Client: My target is coenzyme PQQ synthesis protein D from Thermogemmatispora: MSTPGEDSFPPPKVLRPCLLPRARLEIDRLSQQPILLYPEGVMMLNETAAAILQLCNGEYTLADILRELANRYEASPEQLQADVYEYLCSLRDQNLVAWLE

My starting binder is this nanobody: QVQLQESGGGLVQAGGSLRLSCAASGGTLSIYAMGWFRQAPGKEREFVAASGRRGGRTYYADSVRGRFTISRDNAKNTVYLEMNSLKPEDTAVYYCAAGENPFRFDSGDTADDFWGQGTQVTVSS

Structure prediction before any mutation:
């Protein structure tokens, strides 16, 4: 796991992930599965990934997002944090998500 | 480069159980998120279950929650899918995948994720 310096340790209460305009969350009409559309392609999403990205509106902090997912999946935010953070960093590296503060 | 091979599929009556295995060679599974997907004829591949990296959470599609369990045996470099209370709707080819996180297993661009060849599960009524 390799992350940029200061961005590698952001507290969840400060960062607000935001899906960038070049990416759109959609329901594929043929498969009825959630997808993420962007200029380079299409990403098939599982139900959890779709739930994460629906909350990436620039208004909710990562802590808020983790709390909402923890309620849905009957888990603590700490149990979800590494997986969710790593996923969002992957999307940021593809210029599909940005971190707002 | 990781290579994945599924096994354990077959024909089973509704209400029955099967355990699928996905054995890896050419790399260590413990550094990957692992997933199971399935594809029925004429339909799109759909998510079934995923396991985060070492000590991570498990995630399930709503249609299988409570009936299927994903697990790992890192010593055997193998991931399993235990399927109970099987229904005819579970009939599909089941695929194992390895990737960076449990929310993304990309088959379209192929470079970063690894997929097995699939194993057929048929549930008769």
């Amino acid at each position: 796991m390799s992350t940029p310096g200061e961005d590698s340790f952001p507290p969840p209460k400060v960062l607000r992930p935001c899906l960038l305009p070049r990416a759109r969350l959609e329901i594929d009409r043929l498969s009825q599965q959630p997808i993420l559309l962007y200029p380079e392609g299409v990403m098939m999403l599982n139900e959890t990934a779709a739930a994460i990205l629906q909350l990436c509106n620039g208004e909710y902090t990562l802590a808020d997002i983790l709390r909402e997912l923890a309620n849905r999946y009957e888990a603590s935010p700490e149990q979800l944090q590494a997986d969710v953070y790593e996923y969002l960093c992957s999307l940021r590296d593809q210029n599909l998500v940005a971190w707002l503060e | 480069q990781v290579q994945l091979q599924e096994s354990g599929g077959g024909l089973v009556q509704a209400g029955g159980s099967l355990r699928l295995s996905c054995a890896a060679s050419g790399g260590t599974l413990s550094i990957y998120a692992m997933g199971w997907f399935r594809q029925a004829p004429g339909k799109e591949r759909e998510f079934v279950a995923a396991s985060g990296r070492r000590g991570g959470r498990t995630y399930y599609a709503d249609s299988v929650r409570g009936r299927f369990t994903i697990s790992r045996d890192n010593a055997k470099n193998t991931v399993y899918l235990e399927m109970n209370s099987l229904k005819p709707e579970d009939t599909a080819v089941y695929y194992c995948a390895a990737g960076e996180n449990p929310f993304r297993f990309d088959s379209g661009d192929t470079a970063d994720d690894f997929w097995g060849q699939g194993t057929q599960v048929t549930v008769s009524s």

Where does it sit?

Consultant: Mostly against helices carrying target residues T48, A49 and I52, and Q79, L80, D83 and Y87, beside the target's loop residue N46. The binder brings R57 and Y59 from CDR2, N101 through R104 from CDR3, and some framework residues. Numbering runs sequentially along each chain and follows no antibody scheme. Every structure and binding outcome here is predicted rather than measured.

Client: What does R57A do to the binder?

Consultant: Predicted affinity rises sharply, and this design becomes the incumbent, the one to build on. In CDR2, R57 lies against target A75, Q79 and L80, whereas alanine keeps only Q79. A gain despite less contact suggests that the long, charged side chain costs more to accommodate than it returns.

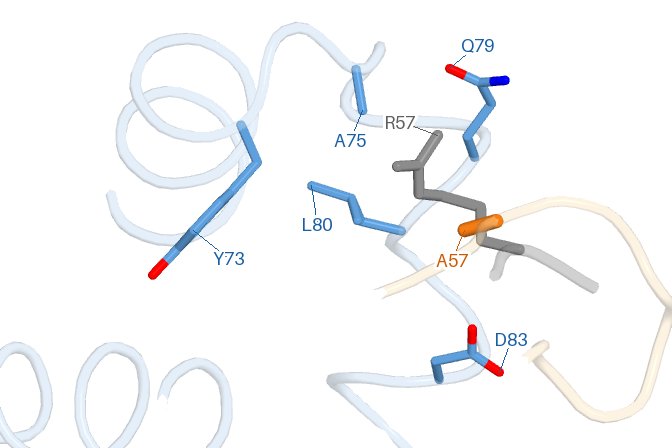
R57A near target A75, Q79 and L80, with the old side chain gray, the new one orange and target residues blue. Each close-up shows one of several predicted models, with close polar atoms joined by dashes; some don't hold up in repeat predictions, and the text doesn't count them.

Client: What about adding G55T/F103M?

Consultant: The pair is expected to help and is carried forward. In CDR2, G55 has no lasting contact, while threonine rests on target Q79 and hydrogen-bonds to its backbone. Binder R54 also gains target A82. In CDR3, methionine keeps phenylalanine's contacts with target T48, I52 and Y87 but drops D83 and V84. The new hydrogen bond or the more flexible hydrophobic side chain could be responsible; this design cannot separate them.

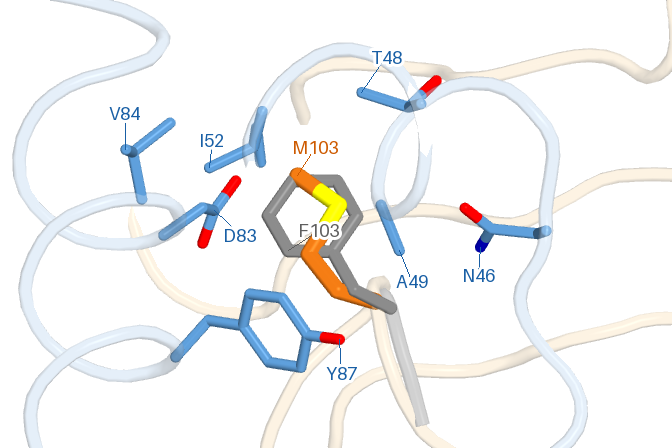
F103M among target T48, I52, D83, V84 and Y87.

Client: And A57Y?

Consultant: It scores far below the incumbent. A57 only grazes target Q79, L80 and D83, and with tyrosine the binder cannot be placed reliably. Since alanine beats both arginine and tyrosine, I infer that this spot has little room for bulk.

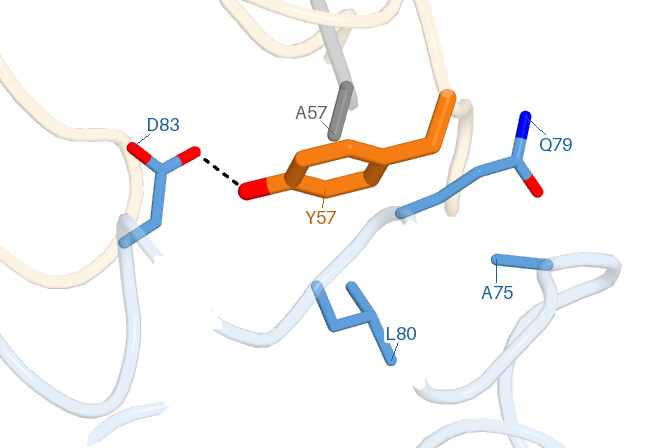
A57Y beside target A75, Q79, L80 and D83.

Client: How does R54L/T55K fare?

Consultant: Predicted affinity falls steeply. In CDR2, R54 touches target A82 and forms a salt bridge with E86, while leucine holds neither. K55 merely brushes target Q79, without threonine's hydrogen bond. Elsewhere, binder A57 and M103 gain contacts, but those to target S31, Q33 and M43 disappear. Losing both polar links plausibly matters, though their shares are unknown.

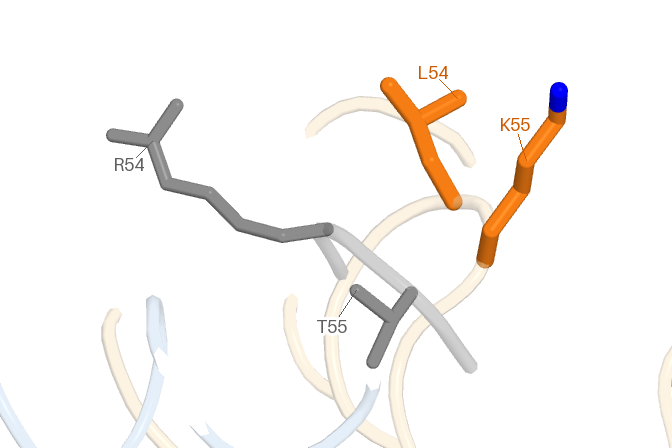
R54L/T55K, with the old binder laid onto the new pose and no target residue close enough to draw.

Client: What happens with R53Y/P102K?

Consultant: It is predicted to impair binding severely. In the incumbent, CDR2's R53 forms a salt bridge with target E86, while CDR3's P102 sits against target D83 and makes a backbone hydrogen bond to N46. The variant has no dependable pose. Removing the charge pair or proline's rigidity could each unsettle the interface.

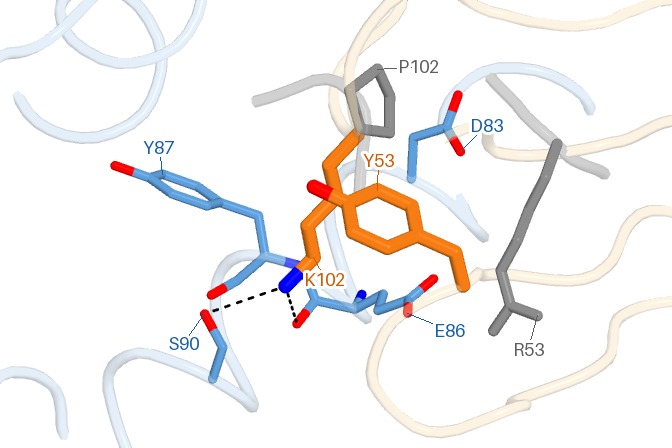
R53Y/P102K with target D83, E86, Y87 and S90.

Client: And R54Q/T55I?

Consultant: Predicted affinity decreases greatly, and the binder's placement becomes uncertain. Glutamine is polar but lacks the charge R54 offers target E86. Isoleucine is branched like threonine but has no hydroxyl for the backbone of target Q79. Either loss might explain the result.

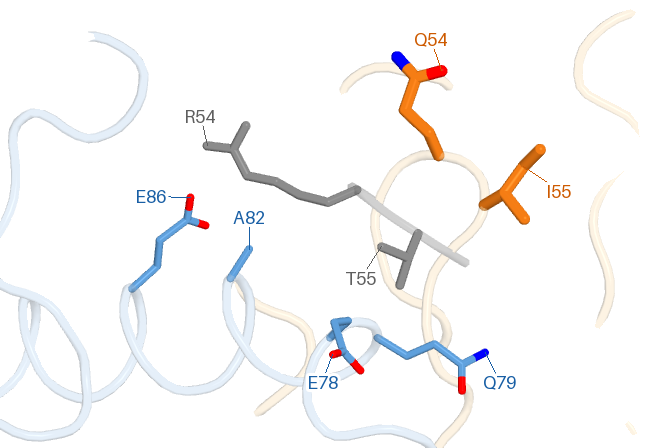
R54Q/T55I laid onto the earlier pose, near target Q79, A82 and E86.

Client: What comes of G52N/Y59R?

Consultant: This CDR2 pair is expected to hurt badly. G52 skims target D83, while Y59 lies against target T48, L80 and D83 and hydrogen-bonds to D83. No convincing complex emerges for the variant. Asparagine may crowd the space glycine leaves, or arginine may be a poor replacement for the ring.

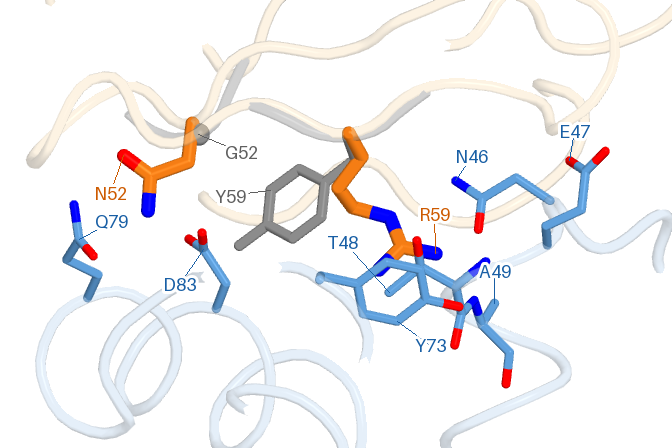
G52N/Y59R overlaid on the earlier pose, with target T48, Y73, Q79 and D83.

Client: What about Y59K alone?

Consultant: It scores far below the incumbent, with no trustworthy pose. Lysine could in principle pair with target D83, but charge apparently cannot replace a flat ring that covers target T48 and L80 while positioning a hydrogen bond.

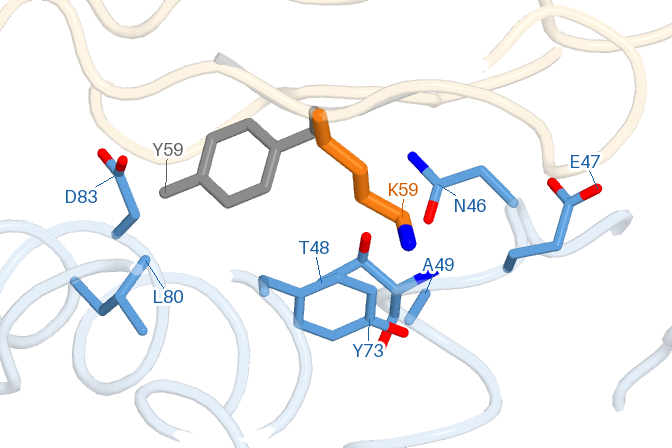
Y59K set on the earlier pose, near target T48, Y73, L80 and D83.

Client: How about L29V/F105L?

Consultant: Predicted affinity increases, making this the new incumbent. Binder position 29, in CDR1, has no persistent target contact with either side chain. In CDR3, F105 has none either, but L105 makes a backbone hydrogen bond to target N46. Framework F47 gains target E47 and T48, and binder A57 settles against target Q79, while binder R65, N101 and R104 lose their respective contacts with target Y73, Y87 and M43. Leucine may let the loop seat differently, but an indirect contribution from V29 remains possible.

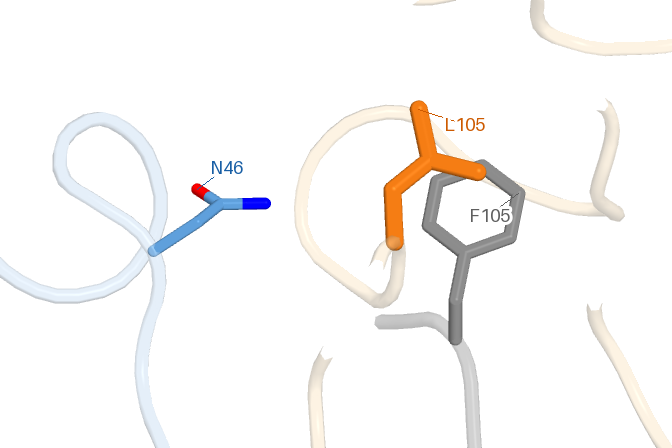
F105L beside target N46.

Client: What if M103F restores the original residue?

Consultant: Predicted affinity falls, so methionine stays. Both residues make a backbone hydrogen bond to target N46 and touch T48, A49, I52, D83 and Y87, and phenylalanine adds target V84. The contacts therefore don't explain the drop. Perhaps flexible methionine fits this largely hydrophobic patch with less strain than a rigid ring.

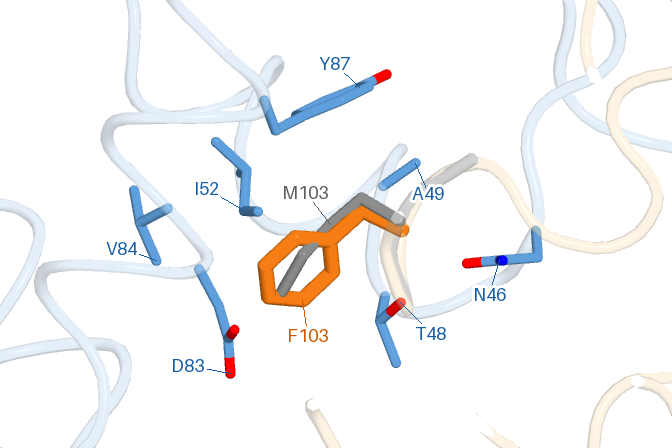
M103F among target T48, A49, I52, V84 and Y87.

Client: And Y59N?

Consultant: It is predicted to impair binding greatly. Y59 now touches target Y73 as well as T48, L80 and D83, and the asparagine variant finds no reliable placement. Asparagine can hydrogen-bond, but it is probably too short and polar to cover that surface.

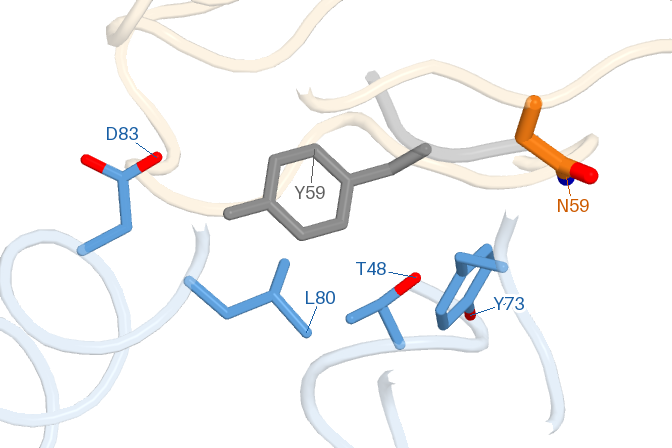
Y59N with target T48, Y73, L80 and D83.

Client: What does M103S/L105H do?

Consultant: Predicted affinity falls a long way, leaving the pose unresolved. Both original CDR3 residues hydrogen-bond through their backbones to target N46, and M103 also fills the patch around target I52 and Y87. Small, polar serine would probably leave that patch uncovered, and histidine might also disturb the loop.

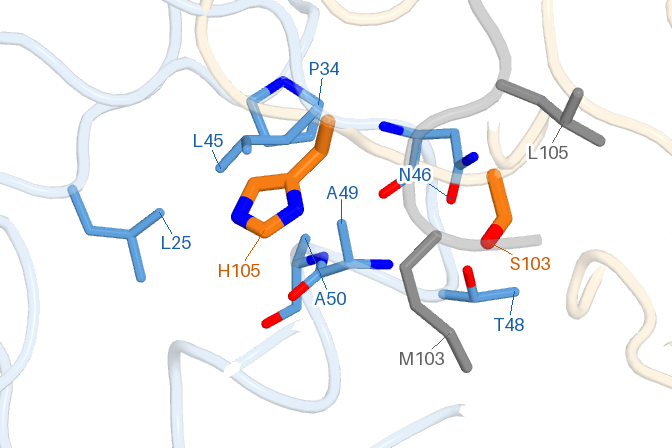
M103S/L105H laid onto the earlier pose, near target L45, N46, T48 and A49.

Client: How does R53F/P102M compare?

Consultant: It scores far below the incumbent. Here R53 only brushes target D83 and E86, while P102 retains its contact with target D83 and backbone bond to N46. The variant's contacts are too uncertain to read. Proline may hold CDR3 in a useful shape, but the new ring in CDR2 could also be at fault.

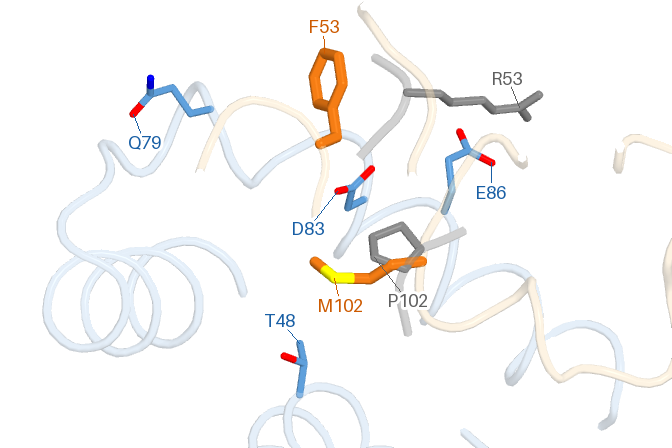
R53F/P102M with target T48, Q79, D83 and E86.

Client: And Y59Q/S107T?

Consultant: The pair is expected to hurt severely, and no clear binding mode emerges. Glutamine removes the ring lying on target T48, Y73 and L80. In CDR3, S107 shares a backbone-to-backbone hydrogen bond with the target's strand residue M44. Given the other substitutions at binder position 59, losing tyrosine could suffice, so threonine's effect is unknown.

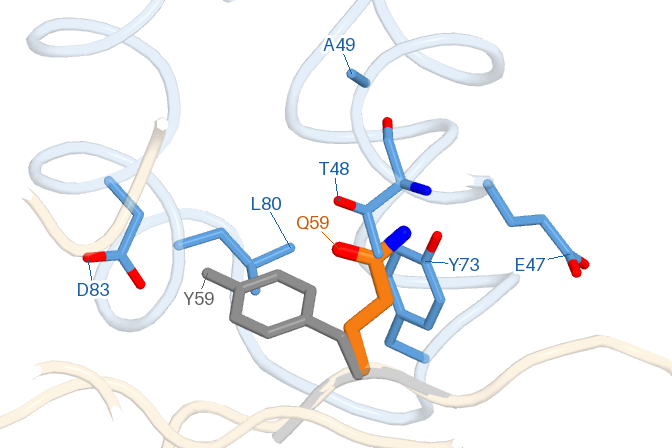
Y59Q overlaid on the earlier pose, beside target T48, Y73, L80 and D83.

Client: What about R53N/R54L?

Consultant: Predicted affinity decreases sharply, with no credible pose. Both arginines near target D83 and E86 are replaced, including R54, which rests on target A82 and forms the E86 salt bridge. Neutral side chains plausibly suit this acidic stretch less well.

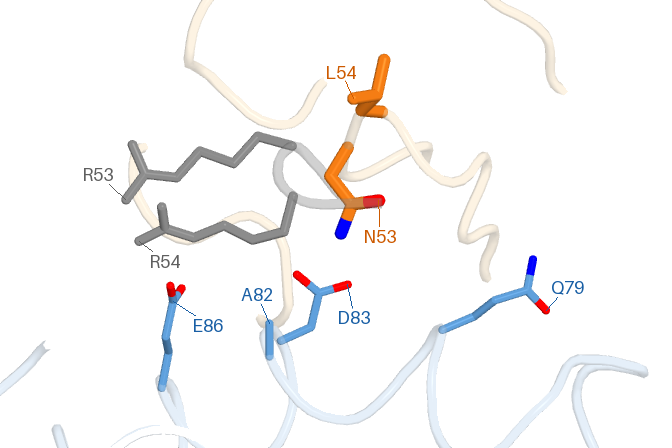
R53N/R54L set on the earlier pose, near target A82, D83 and E86.

Client: How does T55I/P102A turn out?

Consultant: It is predicted to impair binding by a wide margin. I55 loses the hydrogen bond to target Q79 and hardly reaches that residue. A102 keeps the backbone bond to target N46 but gives up proline's contact with D83. Binder F47 and A57 also lose their packing against target N46 and Q79, respectively. Both loops seem to loosen, so neither substitution takes sole blame.

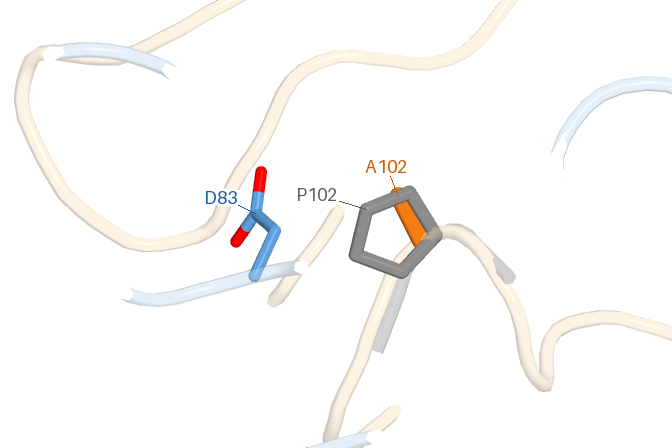
P102A beside target D83.

Client: And Y59K on the current incumbent?

Consultant: Predicted affinity again falls steeply. Tyrosine's contacts with target T48, Y73, L80 and D83 give way to a complex with no settled arrangement. The substitutions in CDR1 and CDR3 apparently do nothing to make the ring dispensable.

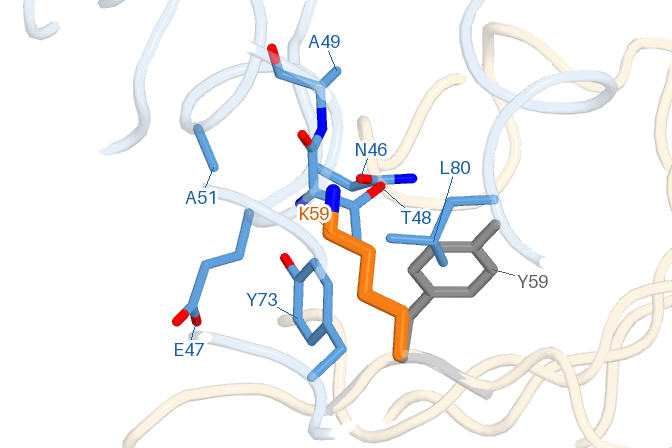
Y59K laid onto the earlier pose, near target T48, Y73 and L80.

Client: Which design comes out best overall?

Consultant: The one carrying L29V/G55T/R57A/F103M/F105L. It scores far above the start, and its interface is predicted with confidence. Its sequence is: QVQLQESGGGLVQAGGSLRLSCAASGGTVSIYAMGWFRQAPGKEREFVAASGRRTGATYYADSVRGRFTISRDNAKNTVYLEMNSLKPEDTAVYYCAAGENPMRLDSGDTADDFWGQGTQVTVSS

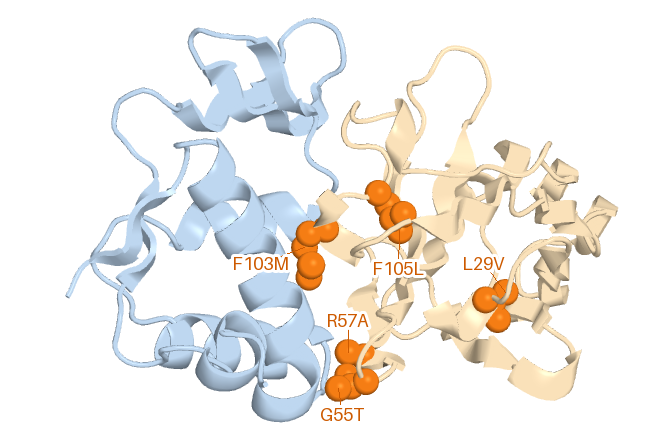
The whole final complex, with the target pale blue, the binder pale orange and side chains that differ from the start as orange spheres.

Client: So what does this target want from a binder?

Consultant: The clearest preferences come from single substitutions. The predictions favor tyrosine at binder position 59, covering target T48, Y73 and L80 and hydrogen-bonding to D83. They favor small alanine at binder position 57, beside target Q79, and methionine over phenylalanine at binder position 103, against target T48, A49, I52 and Y87.

With less certainty, because the evidence comes from pairs, they favor positively charged binder R54 opposite target E86, the hydroxyl of binder T55 at target Q79, and P102 and L105 in a CDR3 whose backbone bonds to target N46 and M44. They argue against bulk at binder position 57, lysine or small polar residues in place of Y59, and stripping CDR2 of its arginines or its threonine. Extra contact alone is no reason to choose a larger side chain.